The starting design was a nanobody (VHH) of 118 residues, modelled against a thioesterase domain-containing protein from Pseudomonadota. It sat across several strands of the target and the loops beside them. All structures and effects on binding described here came from prediction, not from laboratory experiments.

Target sequence: MDDDLDARIRSGQALSESMGNFRVTGWDAQRKVASATFTVRREYCHTNGTIAQGGFITAWLDAAMAHAVIHDTGHTQTVFSLEIKVSFYEKVGPGEGTVEGRVIRRGKRIAFMEAALYNANGQLAAEATSTGILAPL

Starting design: QVQLVESGGGLVQAGGSLRLSCAASGFDLSKQDMAWFRRAPGKEREFVAAIRRAFREIFYTDSVKGRFTISRDHAKNTVSLQMNSLRPEDTAVYYCATILAGTGALYWGQGTRVTVSA

This is the structural model for those sequences.
Amino acid sequence: MDDDLDARIRSGQALSESMGNFRVTGWDAQRKVASATFTVRREYCHTNGTIAQGGFITAWLDAAMAHAVIHDTGHTQTVFSLEIKVSFYEKVGPGEGTVEGRVIRRGKRIAFMEAALYNANGQLAAEATSTGILAPL
Amino acid sequence: QVQLVESGGGLVQAGGSLRLSCAASGFDLSKQDMAWFRRAPGKEREFVAAIRRAFREIFYTDSVKGRFTISRDHAKNTVSLQMNSLRPEDTAVYYCATILAGTGALYWGQGTRVTVSA
């Protein structure tokens, strides 16, 4: 394996591990939805380790949206967010969570995306929308 | 405590219509993925239709596409199933459920009976 490529793979693995072992579990090309799992660790939580900090929730939503664009483009482009809006509905406690990212619409330079995050109890706990600029991988 | 209550079932002739309603207490339906399932006599429960909060997606099983319409009424906090062009094979107990993305129903209602006579 090329040493440069190996270094990039290891860096991506390290990031995913630091985000609660964030892992893409599927891609649905017709719905344009990427699905992923993650673990909410107690060190991500405030209120005596019980409630995930909103920044981590935002990061999981953002990652799901980015992966949806990467898959939708056949791994030829990524996205740089211009803005991310997050709505929080339910507490996200320690445990296994899931998140979905969807490409709403993609033009030549701009992607519109949305995401939904489910807590360990299966409740829809947060949603996001985002607009981003497409860039070559 | 989440409770789901179905209504609107009954006896109808083939070709007729019925509108089922699902009312929720203990949560806001607009924040949940909701579905209808049915169980015909002697058969297992099968998926009929779903309406997701996430991405506002709507799904139907093939045998009901074009005949059934799932919808949400935010003002009444209900989910409905409009059933048109009913056939005897639509005879079943219809259940409203909450669903989890990629897994299955979490909570079930008690069901409402629909009987379609030839």

Residues are numbered sequentially along each chain, not by an antibody scheme. The binder's CDR2 loop supplied most of the interface. Its Phe55 lay against target Val33 and the strand segments Glu100 to Arg102 and Glu114 to Ala116. Around it, binder Arg52, Arg53 and Arg56 formed salt bridges with target Glu100, Glu127 and Glu114, respectively, while binder Glu57 and Phe59 met target Arg31. In CDR1, Lys31 rested on target Tyr89, and in CDR3, Leu100 and Ala101 touched target Gly122 and Tyr118.

Each mutant was compared with its parent, the best design up to that point. All swaps were in the binder.

## Mutant 1: positions 100 and 104

When introduced together, leucine 100 to isoleucine and glycine 104 to arginine improved predicted binding. Ile100 kept the leucine's contact with target Gly122 and also reached target Tyr118, whereas neither residue at position 104 made a steady contact. The branching of isoleucine may have fitted the aromatic ring better, but this mutant could not separate the two swaps. Both were carried forward.

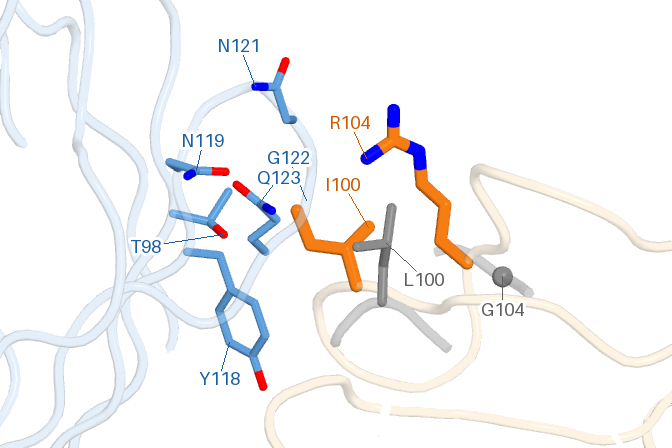
Leucine 100 to isoleucine and glycine 104 to arginine, with old side chains in gray, new ones in orange and target residues, including Tyr118 and Gly122, in blue. Each close-up shows one of several predicted models, with close polar atoms joined by dashes; a bond that most other predictions lack is treated as absent in the text.

## Mutant 2: positions 54 and 107

The effect of alanine 54 to leucine with tyrosine 107 to leucine was to weaken predicted binding greatly. In the parent, Ala54 had only grazed target Ala116, Tyr118, Leu124 and Glu127, and Tyr107 had brushed target Asn121. The mutant could not be placed reliably on the target. Crowding at position 54 was plausible, although either swap could have been responsible.

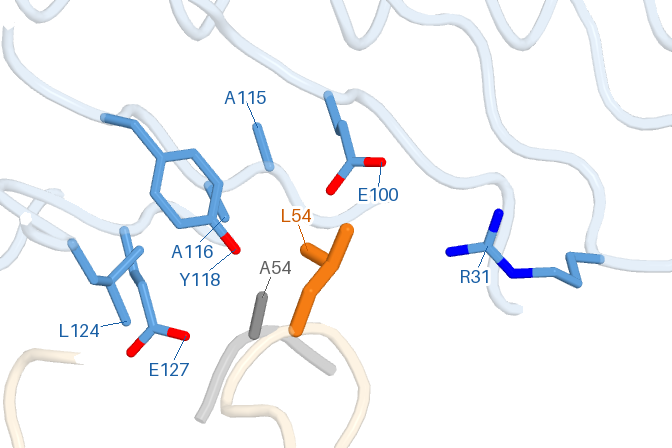
Alanine 54 to leucine, laid onto the parent's pose near target Ala116, Tyr118, Leu124 and Glu127.

## Mutant 3: position 52

For arginine 52 to leucine, the computed verdict was far worse. Arg52 had formed a salt bridge with target Glu100 and a hydrogen bond to target Tyr118, despite lying near the like charge of target Arg31. Leucine can make neither bond, and no dependable binding arrangement emerged. The polar bonds were apparently worth more than relief from the repulsion.

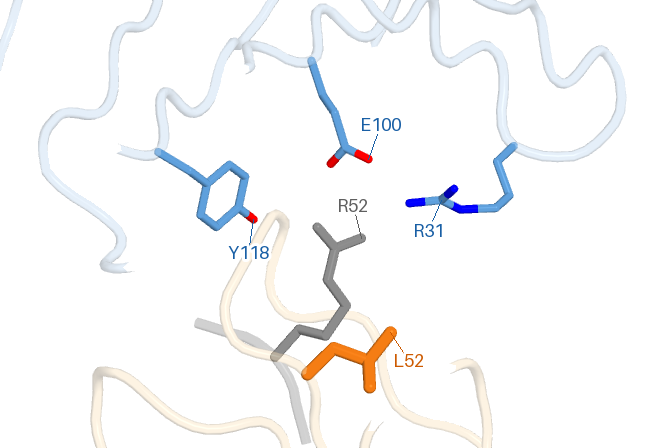
Arginine 52 to leucine, with target Arg31, Glu100 and Tyr118.

## Mutant 4: position 55

With the swap of phenylalanine 55 to leucine, the complex was predicted to be much less stable. The ring had lain against target Val33, Glu100, Arg102 and Glu114 to Ala116, and without it the binder's position became uncertain. Leucine is also hydrophobic, but it probably lacked the broad, flat face needed to cover these strands.

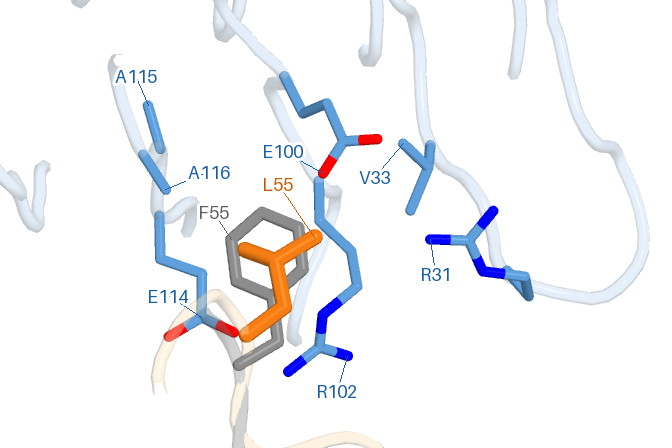
Phenylalanine 55 to leucine, among target Val33, Glu100, Arg102 and Glu114 to Ala116.

## Mutant 5: position 55

Introducing phenylalanine 55 to tyrosine severely impaired predicted binding. Tyrosine retained the ring that had covered the target strands, yet the mutant found no convincing placement. Its added hydroxyl may have been hard to accommodate, since a buried polar group needs both room and a hydrogen-bonding partner.

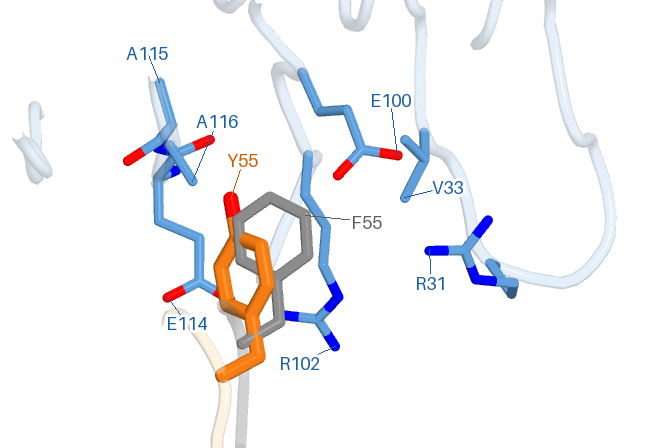
Phenylalanine 55 to tyrosine, laid onto the parent's pose near target Glu100, Arg102 and Glu114 to Ala116.

## Mutant 6: position 54

What alanine 54 to proline did to predicted binding was weaken it. Where alanine had lightly touched its neighbours, proline pressed against target Ala116. That closer contact did not explain the loss. Proline restricts the backbone and lacks an amide hydrogen, so it may have strained the loop beside binder Phe55.

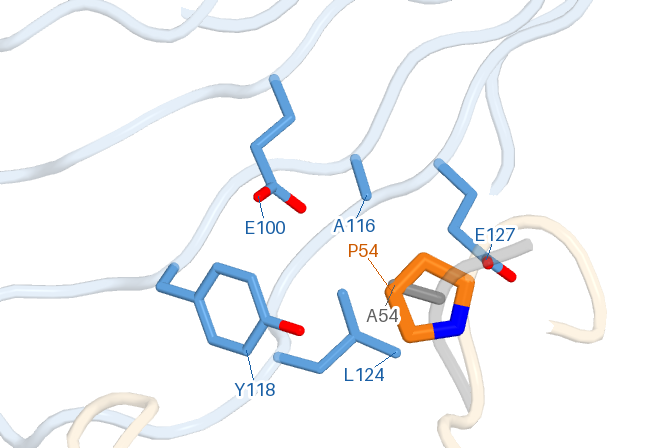
Alanine 54 to proline, with target Ala116, Tyr118, Leu124 and Glu127.

## Mutant 7: position 32

For glutamine 32 to tyrosine, the prediction was better binding. Glutamine had skimmed the target loop from Gly122 to Leu124, whereas tyrosine settled against Gly122 and Gln123. The neighbouring binder Lys31 gained packing and a salt bridge with target Glu90, along with a hydrogen bond between its backbone and that of target Leu124. Glycine leaves a backbone accessible to a flat ring, and this fit probably steadied CDR1. The mutant became the parent.

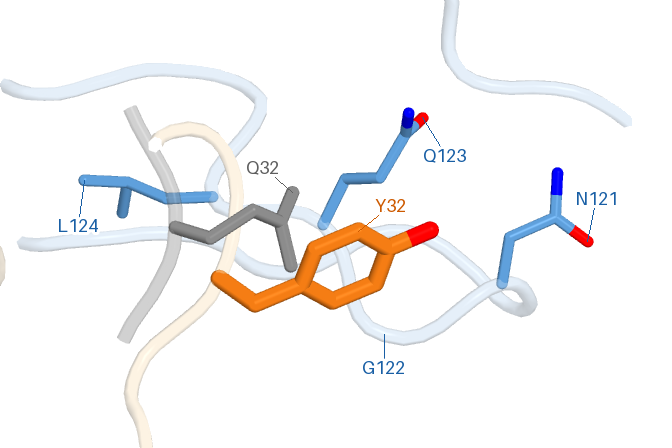
Glutamine 32 to tyrosine, beside target Asn121 to Leu124.

## Mutant 8: position 55

When the new parent acquired phenylalanine 55 to leucine, the modelled complex was less stable. This time the binder held a defined position. Leucine touched target Val33, Arg102, Glu114 and Ala115 but lost the ring's contacts with target Glu100 and Ala116. Target Arg102 gained a hydrogen bond with the leucine's backbone and a salt bridge with binder Glu57, which evidently did not make up for the reduced coverage.

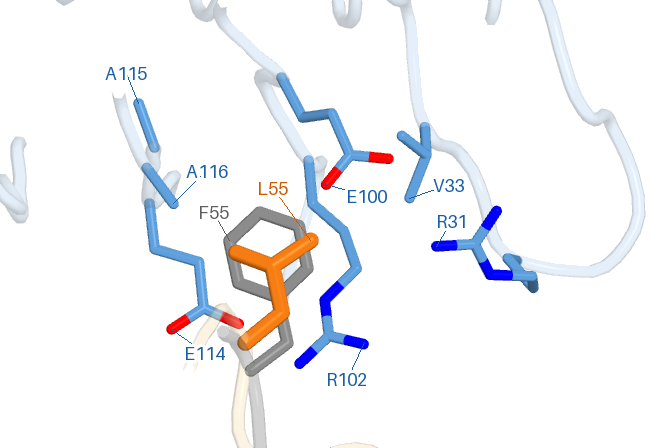
Phenylalanine 55 to leucine, with target Val33, Glu100, Arg102 and Glu114 to Ala116.

## Mutant 9: position 57

Introduced into the parent, glutamate 57 to serine had essentially no effect on predicted binding. Serine lost the salt bridge with target Arg31 and made no lasting contact, but binder Arg52 also ceased to lie close to that arginine. An attraction and a repulsion may therefore have disappeared together. The parent kept Glu57.

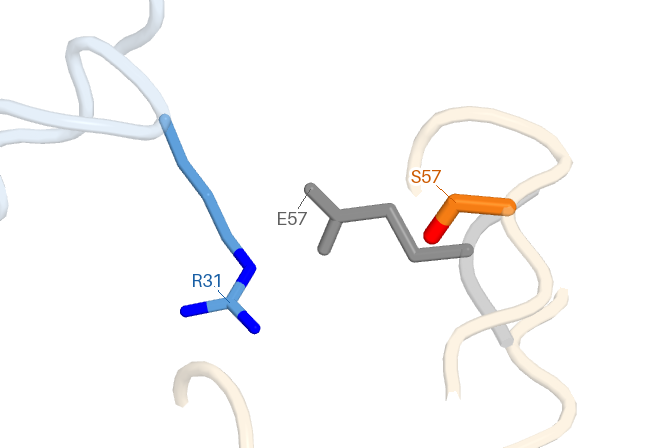
Glutamate 57 to serine, beside target Arg31.

## Mutant 10: position 33

The effect of aspartate 33 to glycine was to weaken predicted binding sharply. Asp33 had rested against target Tyr118 and hydrogen-bonded to it, and glycine did neither. Binder Arg52 also lost its bond to that tyrosine, and binder Arg56 its salt bridge with target Glu114, although binder Ala54 gained contact with the tyrosine. The aspartate seemed to organize a polar network extending beyond its own contacts.

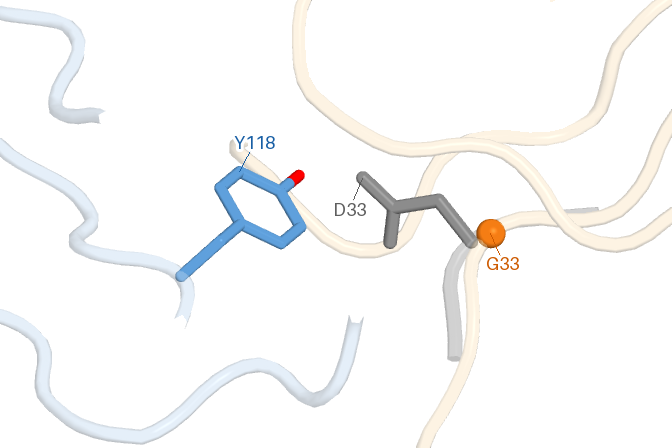
Aspartate 33 to glycine, beside target Tyr118.

## Mutant 11: position 54

For alanine 54 to serine, the computed verdict was worse. Serine turned a glancing contact with target Tyr118 into a hydrogen bond, but the salt bridge between binder Arg56 and target Glu114 disappeared. A hydroxyl must shed water to enter an interface, and the new bond may not have repaid that cost.

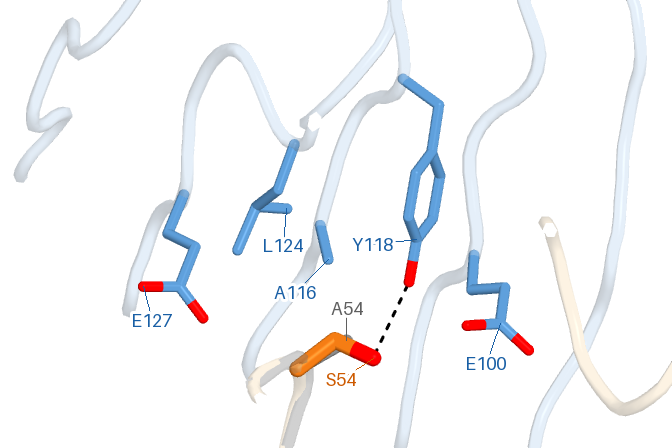
Alanine 54 to serine, with target Ala116, Tyr118, Leu124 and Glu127.

## Mutant 12: positions 52 and 54

With arginine 52 to asparagine and alanine 54 to isoleucine, the complex was expected to be far less stable. No trustworthy placement was obtained. Asparagine is short and neutral and could not reproduce the salt bridge with target Glu100, while isoleucine added bulk where alanine had just reached the target. Either swap, or both, could have caused the loss.

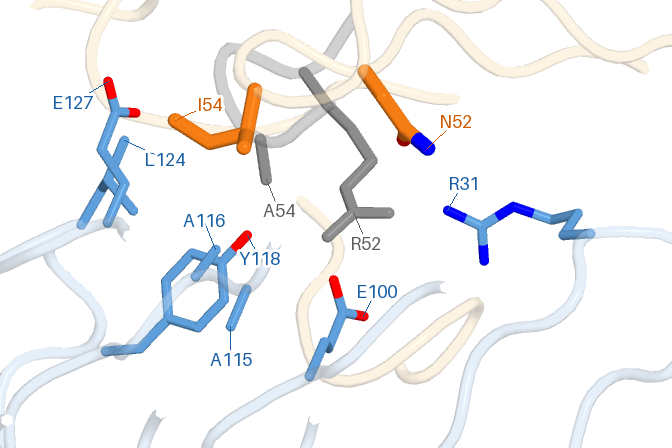
Arginine 52 to asparagine and alanine 54 to isoleucine, with target Arg31, Glu100, Ala116 and Tyr118.

## Mutant 13: position 103

When introduced into CDR3, threonine 103 to phenylalanine greatly improved predicted binding. Threonine had made no steady contact, whereas phenylalanine lay against target Arg31, a pairing that can benefit from the attraction between a ring and a positive charge. The backbones of binder Phe55 and Ala101 gained hydrogen bonds to target Glu127 and Thr98, respectively, and binder Ala54 closed onto target Leu124. These gains apparently outweighed the loss of the salt bridge from binder Arg56 to target Glu114. The mutant became the parent.

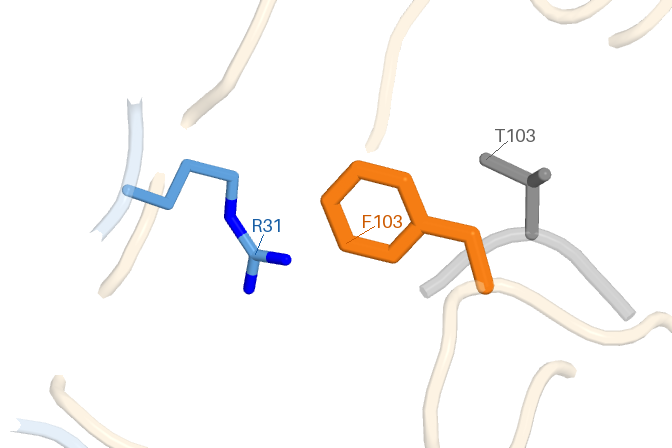
Threonine 103 to phenylalanine, beside target Arg31.

## Mutant 14: positions 58 and 100

What isoleucine 58 to leucine and isoleucine 100 to leucine did to predicted binding was weaken it greatly. Position 58 had no steady contact before or after. Leu100 lost target Tyr118 and only grazed target Gly122. The backbone bonds to target Glu127 and Thr98 vanished, binder Ala54 shifted from target Leu124 to Tyr118, and binder Phe55 picked up target Val33. The contacts pointed toward position 100, but an indirect effect of position 58 could not be excluded.

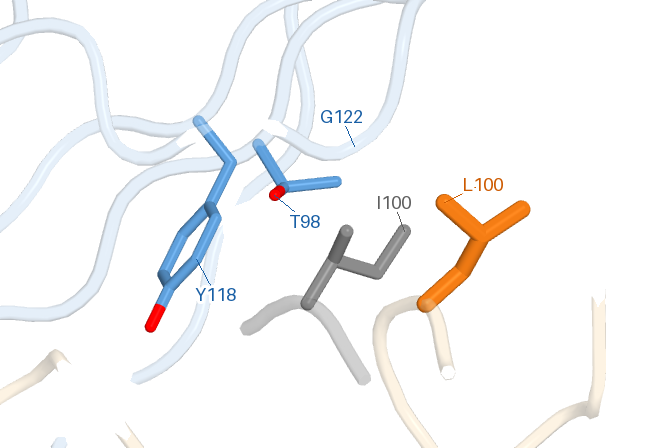
Isoleucine 100 to leucine, with target Thr98, Tyr118 and Gly122.

## Mutant 15: positions 32 and 55

For tyrosine 32 to proline with phenylalanine 55 to tyrosine, the prediction was worse binding. Proline scarcely reached target Gly122 and Gln123, where the ring had rested. Tyr55 gained a hydrogen bond to the backbone of target Ala116 but lost contact with target Glu100. Binder Glu57 traded target Arg31 for Arg102, approaching the like charge of target Glu114, and binder Arg53 paired with target Glu90. The loss could not be assigned to either swap alone.

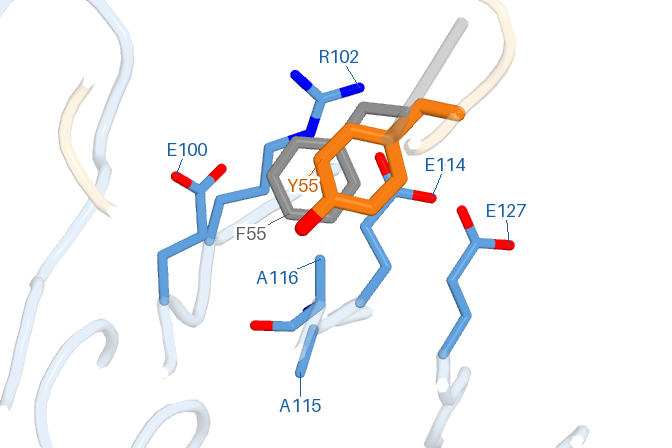
Phenylalanine 55 to tyrosine, with target Glu100, Arg102, Glu114 to Ala116 and Glu127.

## Mutant 16: position 107

With tyrosine 107 to histidine, the modelled complex was about as stable as before. Both rings merely brushed target Asn121, suggesting that this peripheral contact contributed little. The parent kept Tyr107.

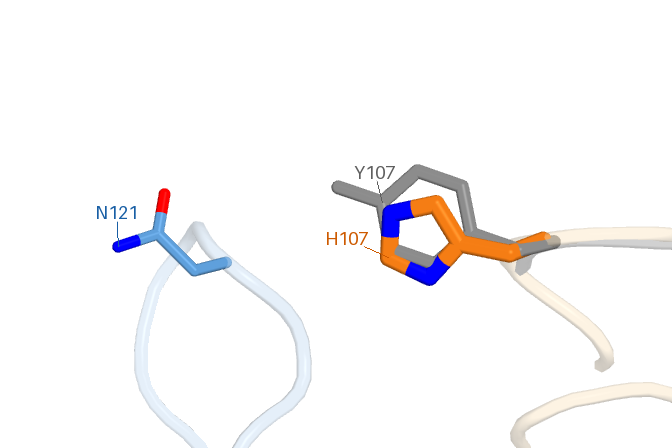
Tyrosine 107 to histidine, beside target Asn121.

## Mutant 17: position 103

Introducing phenylalanine 103 to valine strongly impaired predicted binding. Valine lost the contact with target Arg31, binder Ala101 came away from target Thr98, and binder Phe55 lost its backbone bond to target Glu127. The salt bridge from binder Arg56 to target Glu114 returned without compensating. Valine resembles the earlier threonine in shape, so the position appeared to need the reach or ring of phenylalanine, beyond simple hydrophobicity.

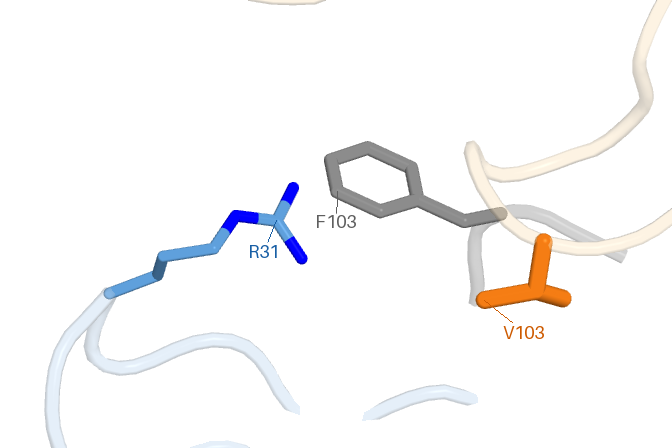
Phenylalanine 103 to valine, beside target Arg31.

## The final design and what the target favors

Mutant 13 was the best of the series, with predicted binding far better than that of the start. It carried glutamine 32 to tyrosine, leucine 100 to isoleucine, threonine 103 to phenylalanine and glycine 104 to arginine.

Final design: QVQLVESGGGLVQAGGSLRLSCAASGFDLSKYDMAWFRRAPGKEREFVAAIRRAFREIFYTDSVKGRFTISRDHAKNTVSLQMNSLRPEDTAVYYCATIIAGFRALYWGQGTRVTVSA

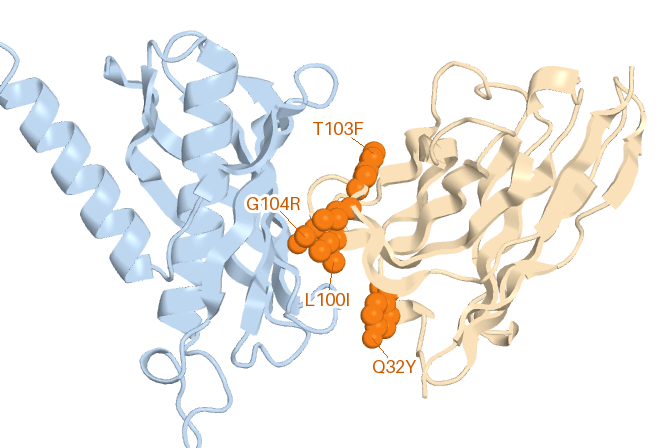
The whole final complex, with the target in pale blue, the binder in pale orange and the side chains that differ from the start as orange spheres.

The predictions favored an aromatic ring from each binding loop: Tyr32 against target Gly122 and Gln123, Phe55 across the target strands, and Phe103 against target Arg31. They also favored a polar centre, with binder Asp33 and Arg52 bonded to target Tyr118 and the arginine paired with target Glu100. Binder position 54 did best with a small, nonpolar alanine. Isoleucine appeared to suit position 100, though it was never tested alone. Beside it, the backbone of binder Ala101 bonded to target Thr98, and that of binder Gly102 to target Ser35 and Glu100. Binder Arg104 ultimately paired with target Glu96, but its own contribution was not isolated.

The predictions disfavored removing the polar side chains at binder positions 33 and 52, putting leucine or tyrosine at 55, and shortening the side chain at 103. At position 54 they disfavored proline and serine, and possibly added bulk. The salt bridges of binder Arg56 and Glu57 seemed more dispensable, and an extra hydrogen bond was no guarantee of improvement. In the models, this target favored well-fitted rings around an intact polar network at its Tyr118 and Glu100.